# Antibody Fv designs against a bacterial DUF4258 domain-containing protein

Target sequence: MEVLGYKISKHLERYLSGIRSFIKTEWIARVILEPEFVEEVSEEEVRLWKKIPEFGNRFLRVVVNPKDKIIITAFF

Starting Fv, numbered sequentially along each chain: VH: QVQLVQSGAEVKKPGASVKVSCKAFGYTFTDSLMHWVRQAPGQGLEWVGWILDKYSSTNYAQKFQGRVTMTRDTSISTAYMELSRLRSDDTAVYYCARDDDDDNVMAIWGQGTMVTVSS VL: DIQMTQSPSSVSASVGDRVTIACRASESIGNVVNWYQQRPGKAPQLLIYAASKLQSGVPSRFSGSGSGTDFTLTINSLQPEDFATYYCQQNVIDPATFGGGTKLEIK

Co-folded model of the target and the binder:
């Protein structure tokens, strides 16, 4: 599975197909495209946040490895 | 069978740091969360945070932010939790617990590590 | 954060009794509730996940139900090994949170 040219980690695939399937891939895409907050932890880890109105206006954090183009995880 | 084995009990003074280890046996490491949960004597369970073992990404409970660091060494299948600036109310049993690959639950628990903080 | 309110805090019961333990989430969490058993001096052990699914090796006298905000754990025909403390947990939103526990004691 890919989102905006990023491959999704096996961990996140299990999340999205399991008990956390309430997280929508379109929400992950919104966070990557138009984040409200960004934290660059390293070349291999960037954290992105955006409010998701459909889920109580809570911040969704998306963690990516931009070097390898992988979405590591996403969670509220 | 899968086991998590933690380092031994620790006695510390206020202001010190402690580093607890949690070694995994009997399985191939997967992209899973390792949680840390503590339990003060006679009290309930309190989540400290998690580390994603493949990527070293972390998330900590707010009350521990700035005092806790979670790391891992994948070459020896070992996770670590370090808690700094210890105080007496950090006295607790600290557990590592691993998510189940199918359902993201804390399915496998270490035996616990007692950390006692006293002057 | 999502609070998990568990009741009762303790219950005294006899072998063979049926016991029901309640857990309420401060917000709707669907069916994403786990139940753990902790015997004295031991680590917690997973009993039930996704509100009603039994973990492998758990006896069928344990059952779980509920959705939304209200959840229950039921133990039919208590056995001596069931006298322990029970915790509910949500893991939908970080921080993961546990109920305050229910200590089940022999009468």
């Amino acid at each position: 599975m890919e989102v905006l040219g990023y491959k999704i980690s096996k961990h996140l695939e299990r999340y999205l197909s399991g008990i956390r399937s309430f997280i929508k891939t379109e929400w992950i895409a919104r966070v990557i495209l138009e984040p409200e907050f960004v934290e660059e932890v390293s070349e291999e880890e960037v954290r992105l946040w955006k409010k998701i109105p459909e889920f109580g206006n809570r911040f969704l954090r998306v963690v990516v490895n931009p070097k390898d183009k992988i979405i590591i995880t996403a969670f509220f | 069978q899968v086991q998590l084995v933690q380092s031994g009990a620790e006695v510390k003074k206020p202001g010190a740091s402690v580093k607890v280890s949690c070694k995994a046996f009997g399985y191939t490491f997967t992209d899973s969360l390792m949680h840390w949960v503590r339990q003060a004597p006679g009290q309930g369970l309190e989540w400290v945070g998690w580390i994603l073992d493949k990527y070293s990404s972390t998330n900590y409970a707010q009350k521990f932010q700035g005092r806790v660091t979670m790391t891992r060494d994948t070459s020896i299948s070992t996770a670590y939790m370090e808690l700094s600036r210890l105080r007496s109310d950090d006295t607790a049993v600290y557990y590592c617990a691993r998510d189940d690959d199918d359902d993201n639950v804390m399915a496998i628990w270490g035996q616990g590590t007692m950390v006692t903080v006293s002057s | 954060d999502i609070q998990m309110t568990q009741s009762p805090s303790s219950v005294s019961a006899s072998v063979g009794d049926r016991v029901t333990i309640a857990c309420r989430a401060s917000e709707s969490i669907g069916n994403v509730v786990n139940w753990y058993q902790q015997r004295p001096g031991k680590a917690p052990q997973l009993l039930i996940y996704a509100a009603s699914k039994l973990q492998s090796g758990v006896p069928s006298r344990f059952s779980g139900s509920g959705s939304g905000t209200d959840f229950t754990l039921t133990i039919n025909s208590l056995q001596p090994e069931d006298f322990a403390t029970y915790y509910c947990q949500q893991n939908v939103i970080d921080p993961a949170t546990f109920g305050g526990g229910t200590k089940l004691e022999i009468k």

All structures and outcomes here were predicted by computation, and none was tested in an experiment.

## 1. VH Leu33Tyr + VH Asp103Tyr

VH Leu33 rested against target His11 and Tyr15, while VH Asp103 only grazed target Ile19. The predicted verdict on this variant was a severely impaired binder. It could not be placed reliably on the target, so no contacts explained the loss. The starting design remained the running best.

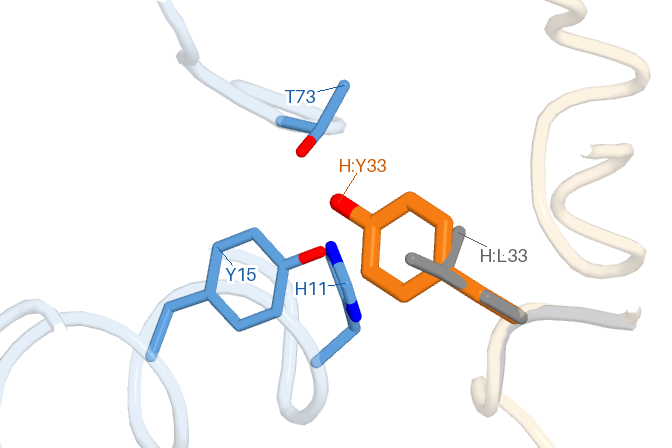
VH Leu33Tyr overlaid on the earlier pose, with the old side chain gray, the new one orange, and target His11, Tyr15 and Thr73 blue. Here and below, any dashes link polar atoms that lie close in one sampled model; the text follows the consensus of the predictions, so the two can differ.

## 2. VH Leu33Tyr + VH Ser57Thr

The same swap beside target His11 and Tyr15 was paired with one at VH Ser57, which hydrogen-bonded to target Glu45. Relative to the running best, the pair was predicted to strongly disfavor complex formation and was dropped. Again no dependable pose emerged. Suspicion fell on the shared tyrosine, although it was never tried alone.

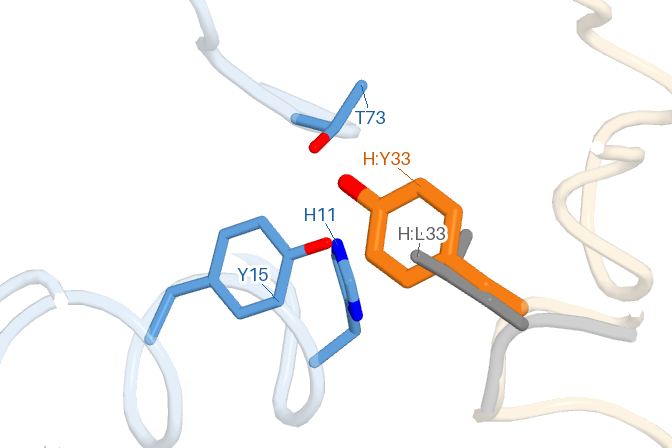
VH Leu33Tyr overlaid on the earlier pose, beside target His11, Tyr15 and Thr73.

## 3. VH Asn104Arg + VL Glu27Arg

VH Asn104 lay against target Tyr15, and VL Glu27 formed a salt bridge with target Arg58. Binding was expected to be on par with the running best's, and neither swap was kept.

VH Arg104 still met Tyr15, while VL Arg27 put a like charge against Arg58. New contacts, including a salt bridge from VH Asp101 to target Arg14, may have offset that repulsion.

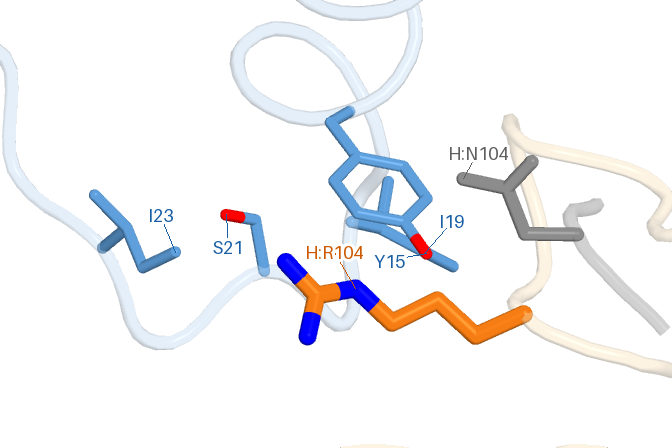
VH Asn104Arg with target Tyr15, Ile19, Ser21 and Ile23.

## 4. VL Gly30Leu

VL Gly30, in CDR-L1, had no lasting contact with the target. Leucine here gave a likely better binder in the model, and this design became the running best.

The new side chain reached target Phe22 and Phe55, and VH Asp101 gained contacts with target His11 and Arg14. Covering aromatic surface that glycine could not reach probably supplied the benefit.

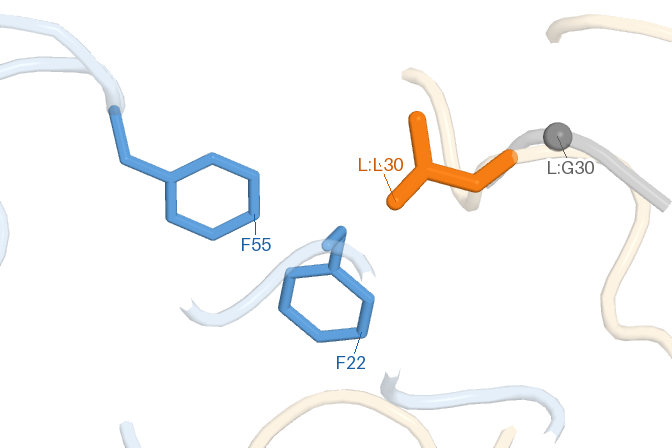
VL Gly30Leu with target Phe22 and Phe55.

## 5. VH Leu52Val

VH Leu52, in CDR-H2, sat against target His11. The swap was expected to weaken binding and was discarded.

Valine only brushed target Ile72, and hydrogen bonds from VH Asp31 to target Arg14 and from VH Asp101 to His11 disappeared. The shorter side chain apparently left this helix less well supported.

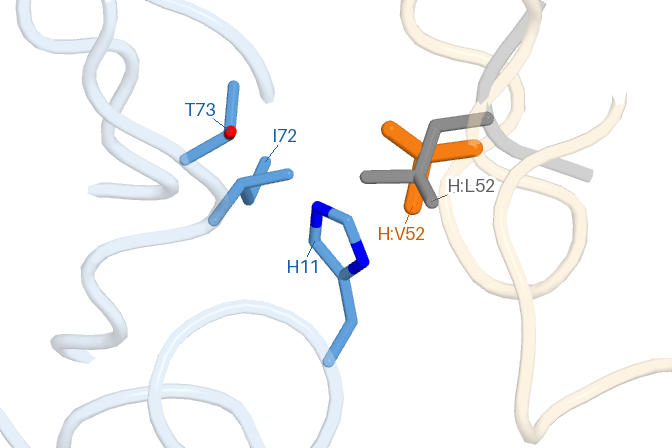
VH Leu52Val with target His11, Ile72 and Thr73.

## 6. VH Asp103Thr + VL Asp94Glu

VH Asp103 skimmed target Ile19. VL Asp94, in CDR-L3, lay against target Phe75 and shared a backbone hydrogen bond with target Phe76. With both swaps, the binder was predicted to grip the target better, and it became the running best.

VL Glu94 preserved those contacts and added a salt bridge to target Arg20, while VH Thr103 stayed peripheral. Glutamate's longer reach was a plausible cause, but several VH contacts also shifted and neither swap was isolated.

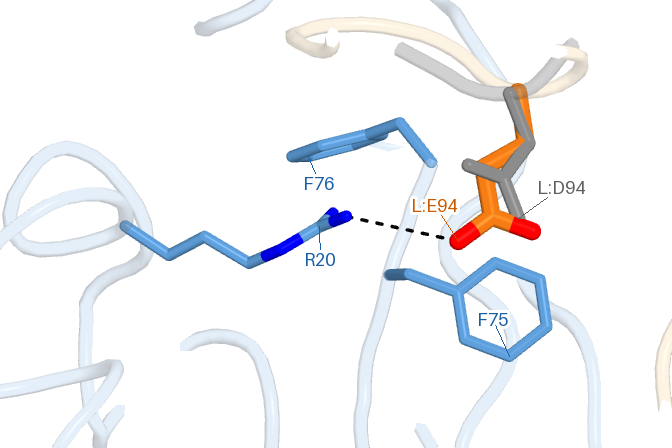
VL Asp94Glu with target Arg20, Phe75 and Phe76.

## 7. VL Asn91Phe

In the running best, VL Asn91 made only glancing contact with target Arg20. The computed verdict was an equivalent binder, so asparagine stayed.

Phenylalanine leaned on Arg20 and hydrogen-bonded to it through the backbone. That bond needs no particular side chain, and the added packing brought no evident benefit.

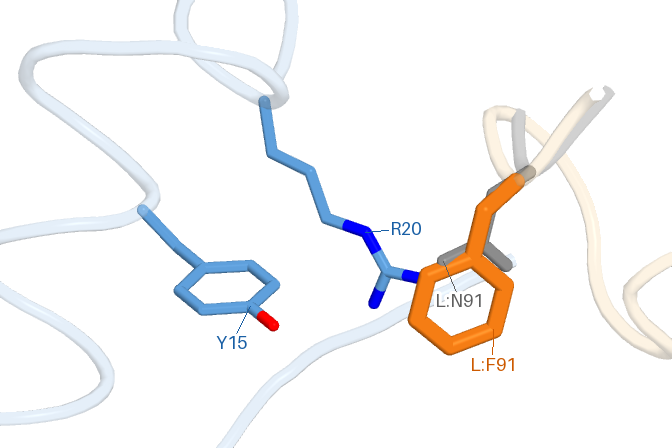
VL Asn91Phe with target Tyr15 and Arg20.

## 8. VH Ser57Asn

VH Ser57, in CDR-H2, hydrogen-bonded to target Glu45. Relative to the running best, asparagine seemed to disfavor complex formation in the model and was not adopted.

It retained the bond and added contact with target Ile72, so the contacts did not explain the decline. A larger polar group may have been harder to accommodate.

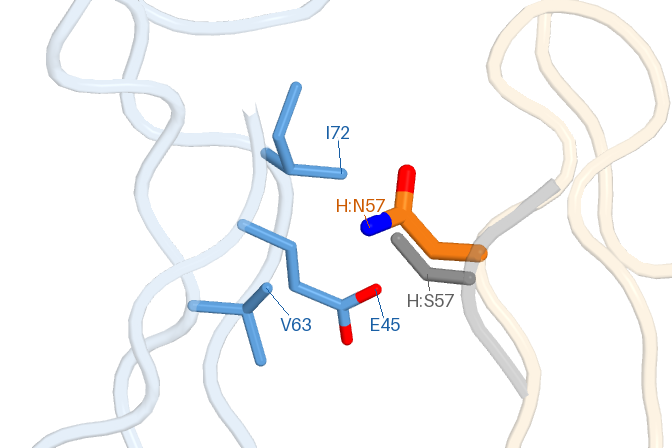
VH Ser57Asn with target Glu45, Val63 and Ile72.

## 9. VH Leu33Asn + VL Glu94Trp

VH Leu33 touched target His11 and Tyr15, and VL Glu94 engaged target Arg20, Phe75 and Phe76. Binding was expected to be far weaker than the running best's, and both swaps were dropped.

VH Asn33 hydrogen-bonded to Tyr15 but no longer nestled against either ring. VL Trp94 held Phe75 and Phe76 but lacked the Arg20 salt bridge. Either loss could have contributed.

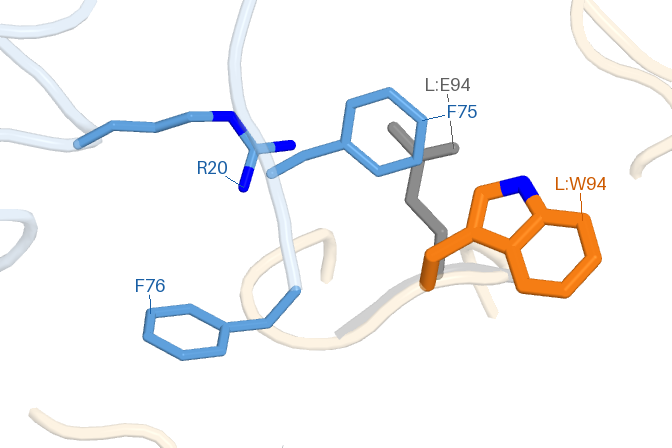
VL Glu94Trp with target Arg20, Phe75 and Phe76.

## 10. VH Leu33Phe + VL Val92Ala

VH Leu33, in CDR-H1, contacted target His11 and Tyr15, while VL Val92 contacted target Phe22 and Phe55. The prediction was a likely better binder, which became the running best.

VH Phe33 met both of leucine's partners, and VH Asp31 gained a hydrogen bond to His11. VL Ala92 made only faint contacts, but VL Ile93 picked up Phe55. Aromatic packing may have helped, though the swaps were not separated. Since this ring fitted, tyrosine's hydroxyl became a likelier culprit than ring size in designs 1 and 2.

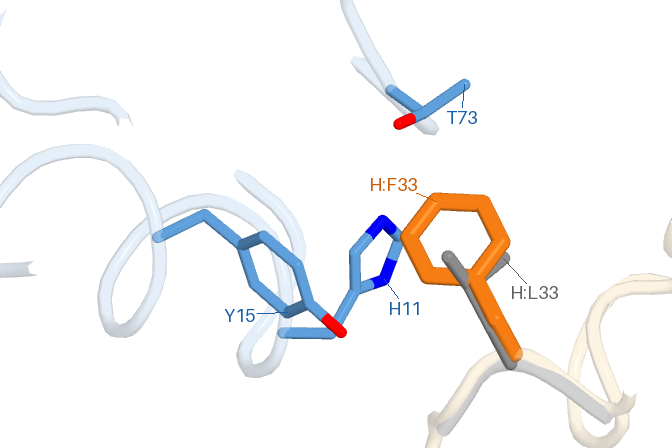
VH Leu33Phe with target His11, Tyr15 and Thr73.

## 11. VH Val105Gln + VL Glu94Met

VH Val105 scarcely reached target Ile19. VL Glu94 held target Phe75 and Phe76, although its salt bridge was absent from the new running best. With these swaps, the binder was predicted to grip the target worse, and it was set aside.

Both new residues reproduced the old contacts, but VH Asp31 lost hydrogen bonds to target Lys10 and His11. That shift or the removal of negative charge near target Arg20 may have mattered.

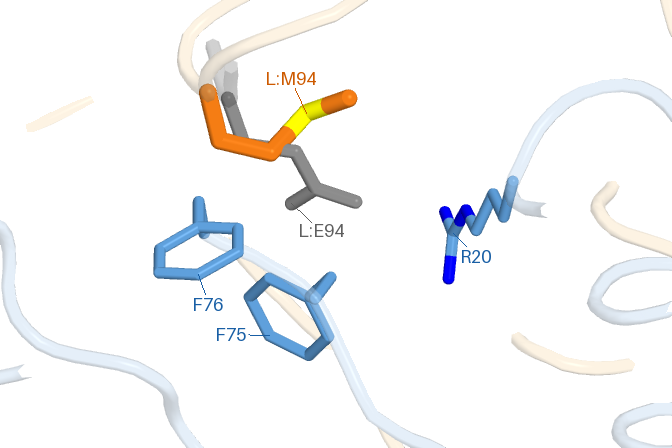
VL Glu94Met with target Arg20, Phe75 and Phe76.

## 12. VH Asp101Glu + VH Thr103Ser

In CDR-H3, VH Asp101 formed a salt bridge with target Arg14, and VH Thr103 grazed target Ile19. The modelled verdict was an equivalent binder, and the running best stood.

VH Glu101 lost the bridge, and VH Ser103 remained marginal. A new hydrogen bond from VH Asn104 to Arg14 perhaps compensated, or the bridge contributed little.

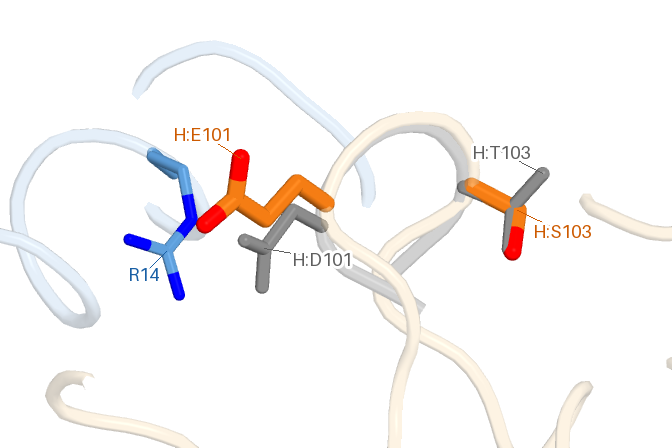
VH Asp101Glu + VH Thr103Ser with target Arg14.

## 13. VH Tyr55Ile + VL Glu94Tyr

VH Tyr55 spanned target Ser9, Ile70 and Ile72, while VL Glu94 met target Phe75 and Phe76. Relative to the running best, the pair was computed to disfavor complex formation and was not kept.

VH Ile55 managed only a light touch on Ile72. VL Tyr94 retained its partners and added packing and a hydrogen bond with target Arg20. Losing the broad VH ring was a plausible cause, though losing the VL charge could also have hurt.

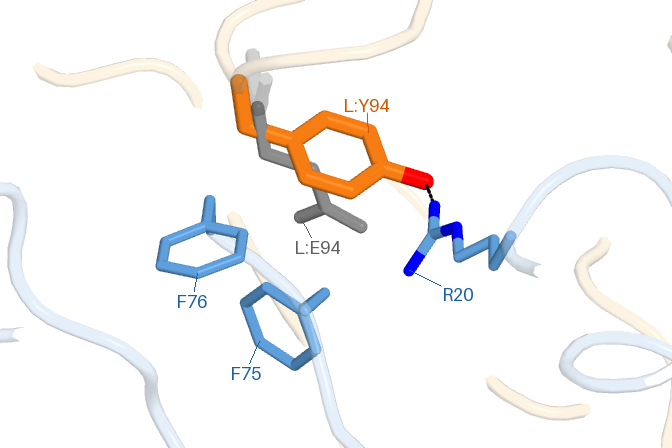
VL Glu94Tyr with target Arg20, Phe75 and Phe76.

## 14. VL Asn91Glu + VL Ile93Gln

VL Asn91 now hydrogen-bonded to target Arg20, and VL Ile93 lay against target Phe55 and Arg58. This design was expected to bind more weakly than the running best and was discarded.

Despite its charge, VL Glu91 formed no salt bridge with Arg20 and lost the hydrogen bonds. VL Gln93 hydrogen-bonded to Arg58 but left Phe55. The new polar contact probably could not repay those losses.

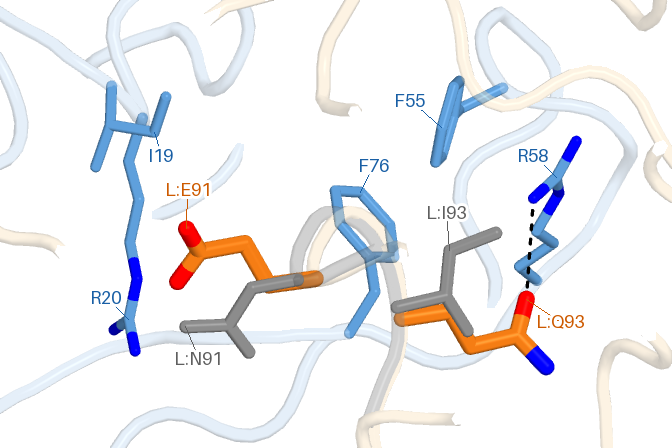
VL Asn91Glu + VL Ile93Gln with target Ile19, Arg20, Phe55, Arg58 and Phe76.

## 15. VH Tyr55Lys + VL Ser28Arg

VH Tyr55 covered target Ser9, Ile70 and Ile72, and VL Ser28 just brushed target Arg58. The prediction was a much poorer binder than the running best, so neither swap survived.

There was no trustworthy pose to inspect. Placing a charge by two isoleucines, or one arginine near another, might have been responsible.

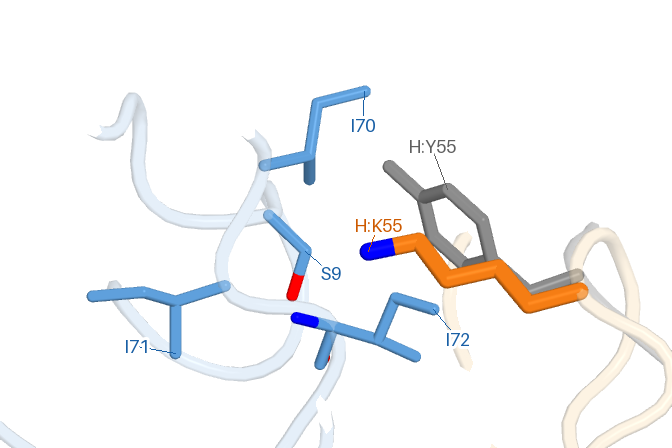
VH Tyr55Lys overlaid on the earlier pose, beside target Ser9, Ile70, Ile71 and Ile72.

## 16. VH Asn104Gly + VL Ile93Val

VH Asn104 touched target Arg14, Tyr15 and Ile19 and hydrogen-bonded to the Arg14 backbone. VL Ile93 met target Phe55 and Arg58. The swaps were expected to leave binding about as it was and were not carried forward.

VH Gly104 made only faint contacts, while VL Val93 kept Arg58 and traded Phe55 for target Phe76. Together with design 3, this suggested that the VH Asn104 side chain was dispensable. Valine probably preserved enough nonpolar packing.

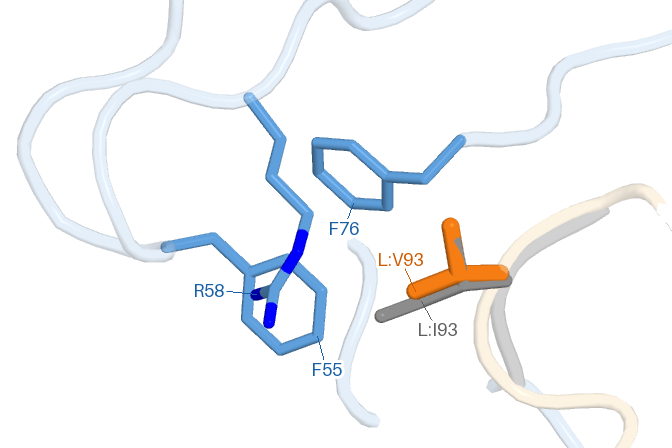
VL Ile93Val with target Phe55, Arg58 and Phe76.

## Final design

Design 10 was the overall best and was predicted to bind far better than the start. It carried VH Leu33Phe + VH Asp103Thr + VL Gly30Leu + VL Val92Ala + VL Asp94Glu.

Final sequence: VH: QVQLVQSGAEVKKPGASVKVSCKAFGYTFTDSFMHWVRQAPGQGLEWVGWILDKYSSTNYAQKFQGRVTMTRDTSISTAYMELSRLRSDDTAVYYCARDDDDTNVMAIWGQGTMVTVSS VL: DIQMTQSPSSVSASVGDRVTIACRASESILNVVNWYQQRPGKAPQLLIYAASKLQSGVPSRFSGSGSGTDFTLTINSLQPEDFATYYCQQNAIEPATFGGGTKLEIK

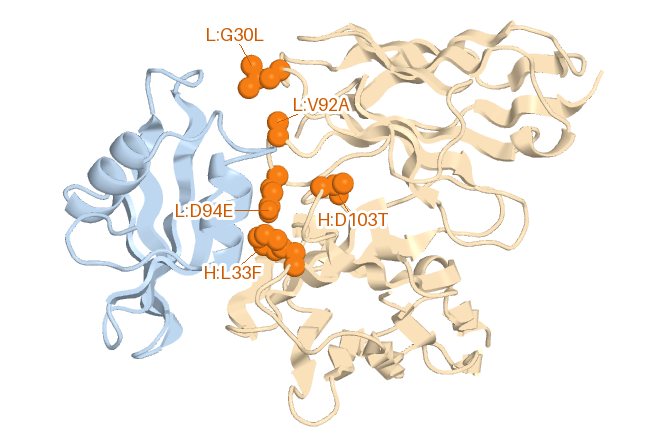
The whole final complex, with the target pale blue, the binder pale orange, and side chains that differ from the start as orange spheres.

## What this target wants from a binder

The predictions favored nonpolar side chains against the target's rings. The clearest evidence came from single swaps: leucine at VL 30, by target Phe22, and leucine over valine at VH 52, by target His11. Paired swaps pointed to phenylalanine at VH 33 against target His11 and Tyr15, tyrosine at VH 55 across target Ile70 and Ile72, and isoleucine or valine at VL 93.

Among polar positions, the predictions favored a small serine at VH 57 for target Glu45 and, less certainly, glutamate at VL 94 near target Arg20, Phe75 and Phe76. VH Asp31 bonded to the target's Lys10 to Arg14 stretch, and VH Trp50 and Asn59 contacted target Phe75, but none of the three was varied. VH 104 tolerated very different side chains.

The predictions argued against tyrosine or asparagine at VH 33, losing the ring at VH 55, uncharged replacements at VL 94, and combining glutamate at VL 91 with glutamine at VL 93, although all these warnings came from paired swaps. Extra contacts alone did not reliably improve predicted binding, and designs that exchanged nonpolar packing for a hydrogen bond at VH 33 or VL 93 fared worse.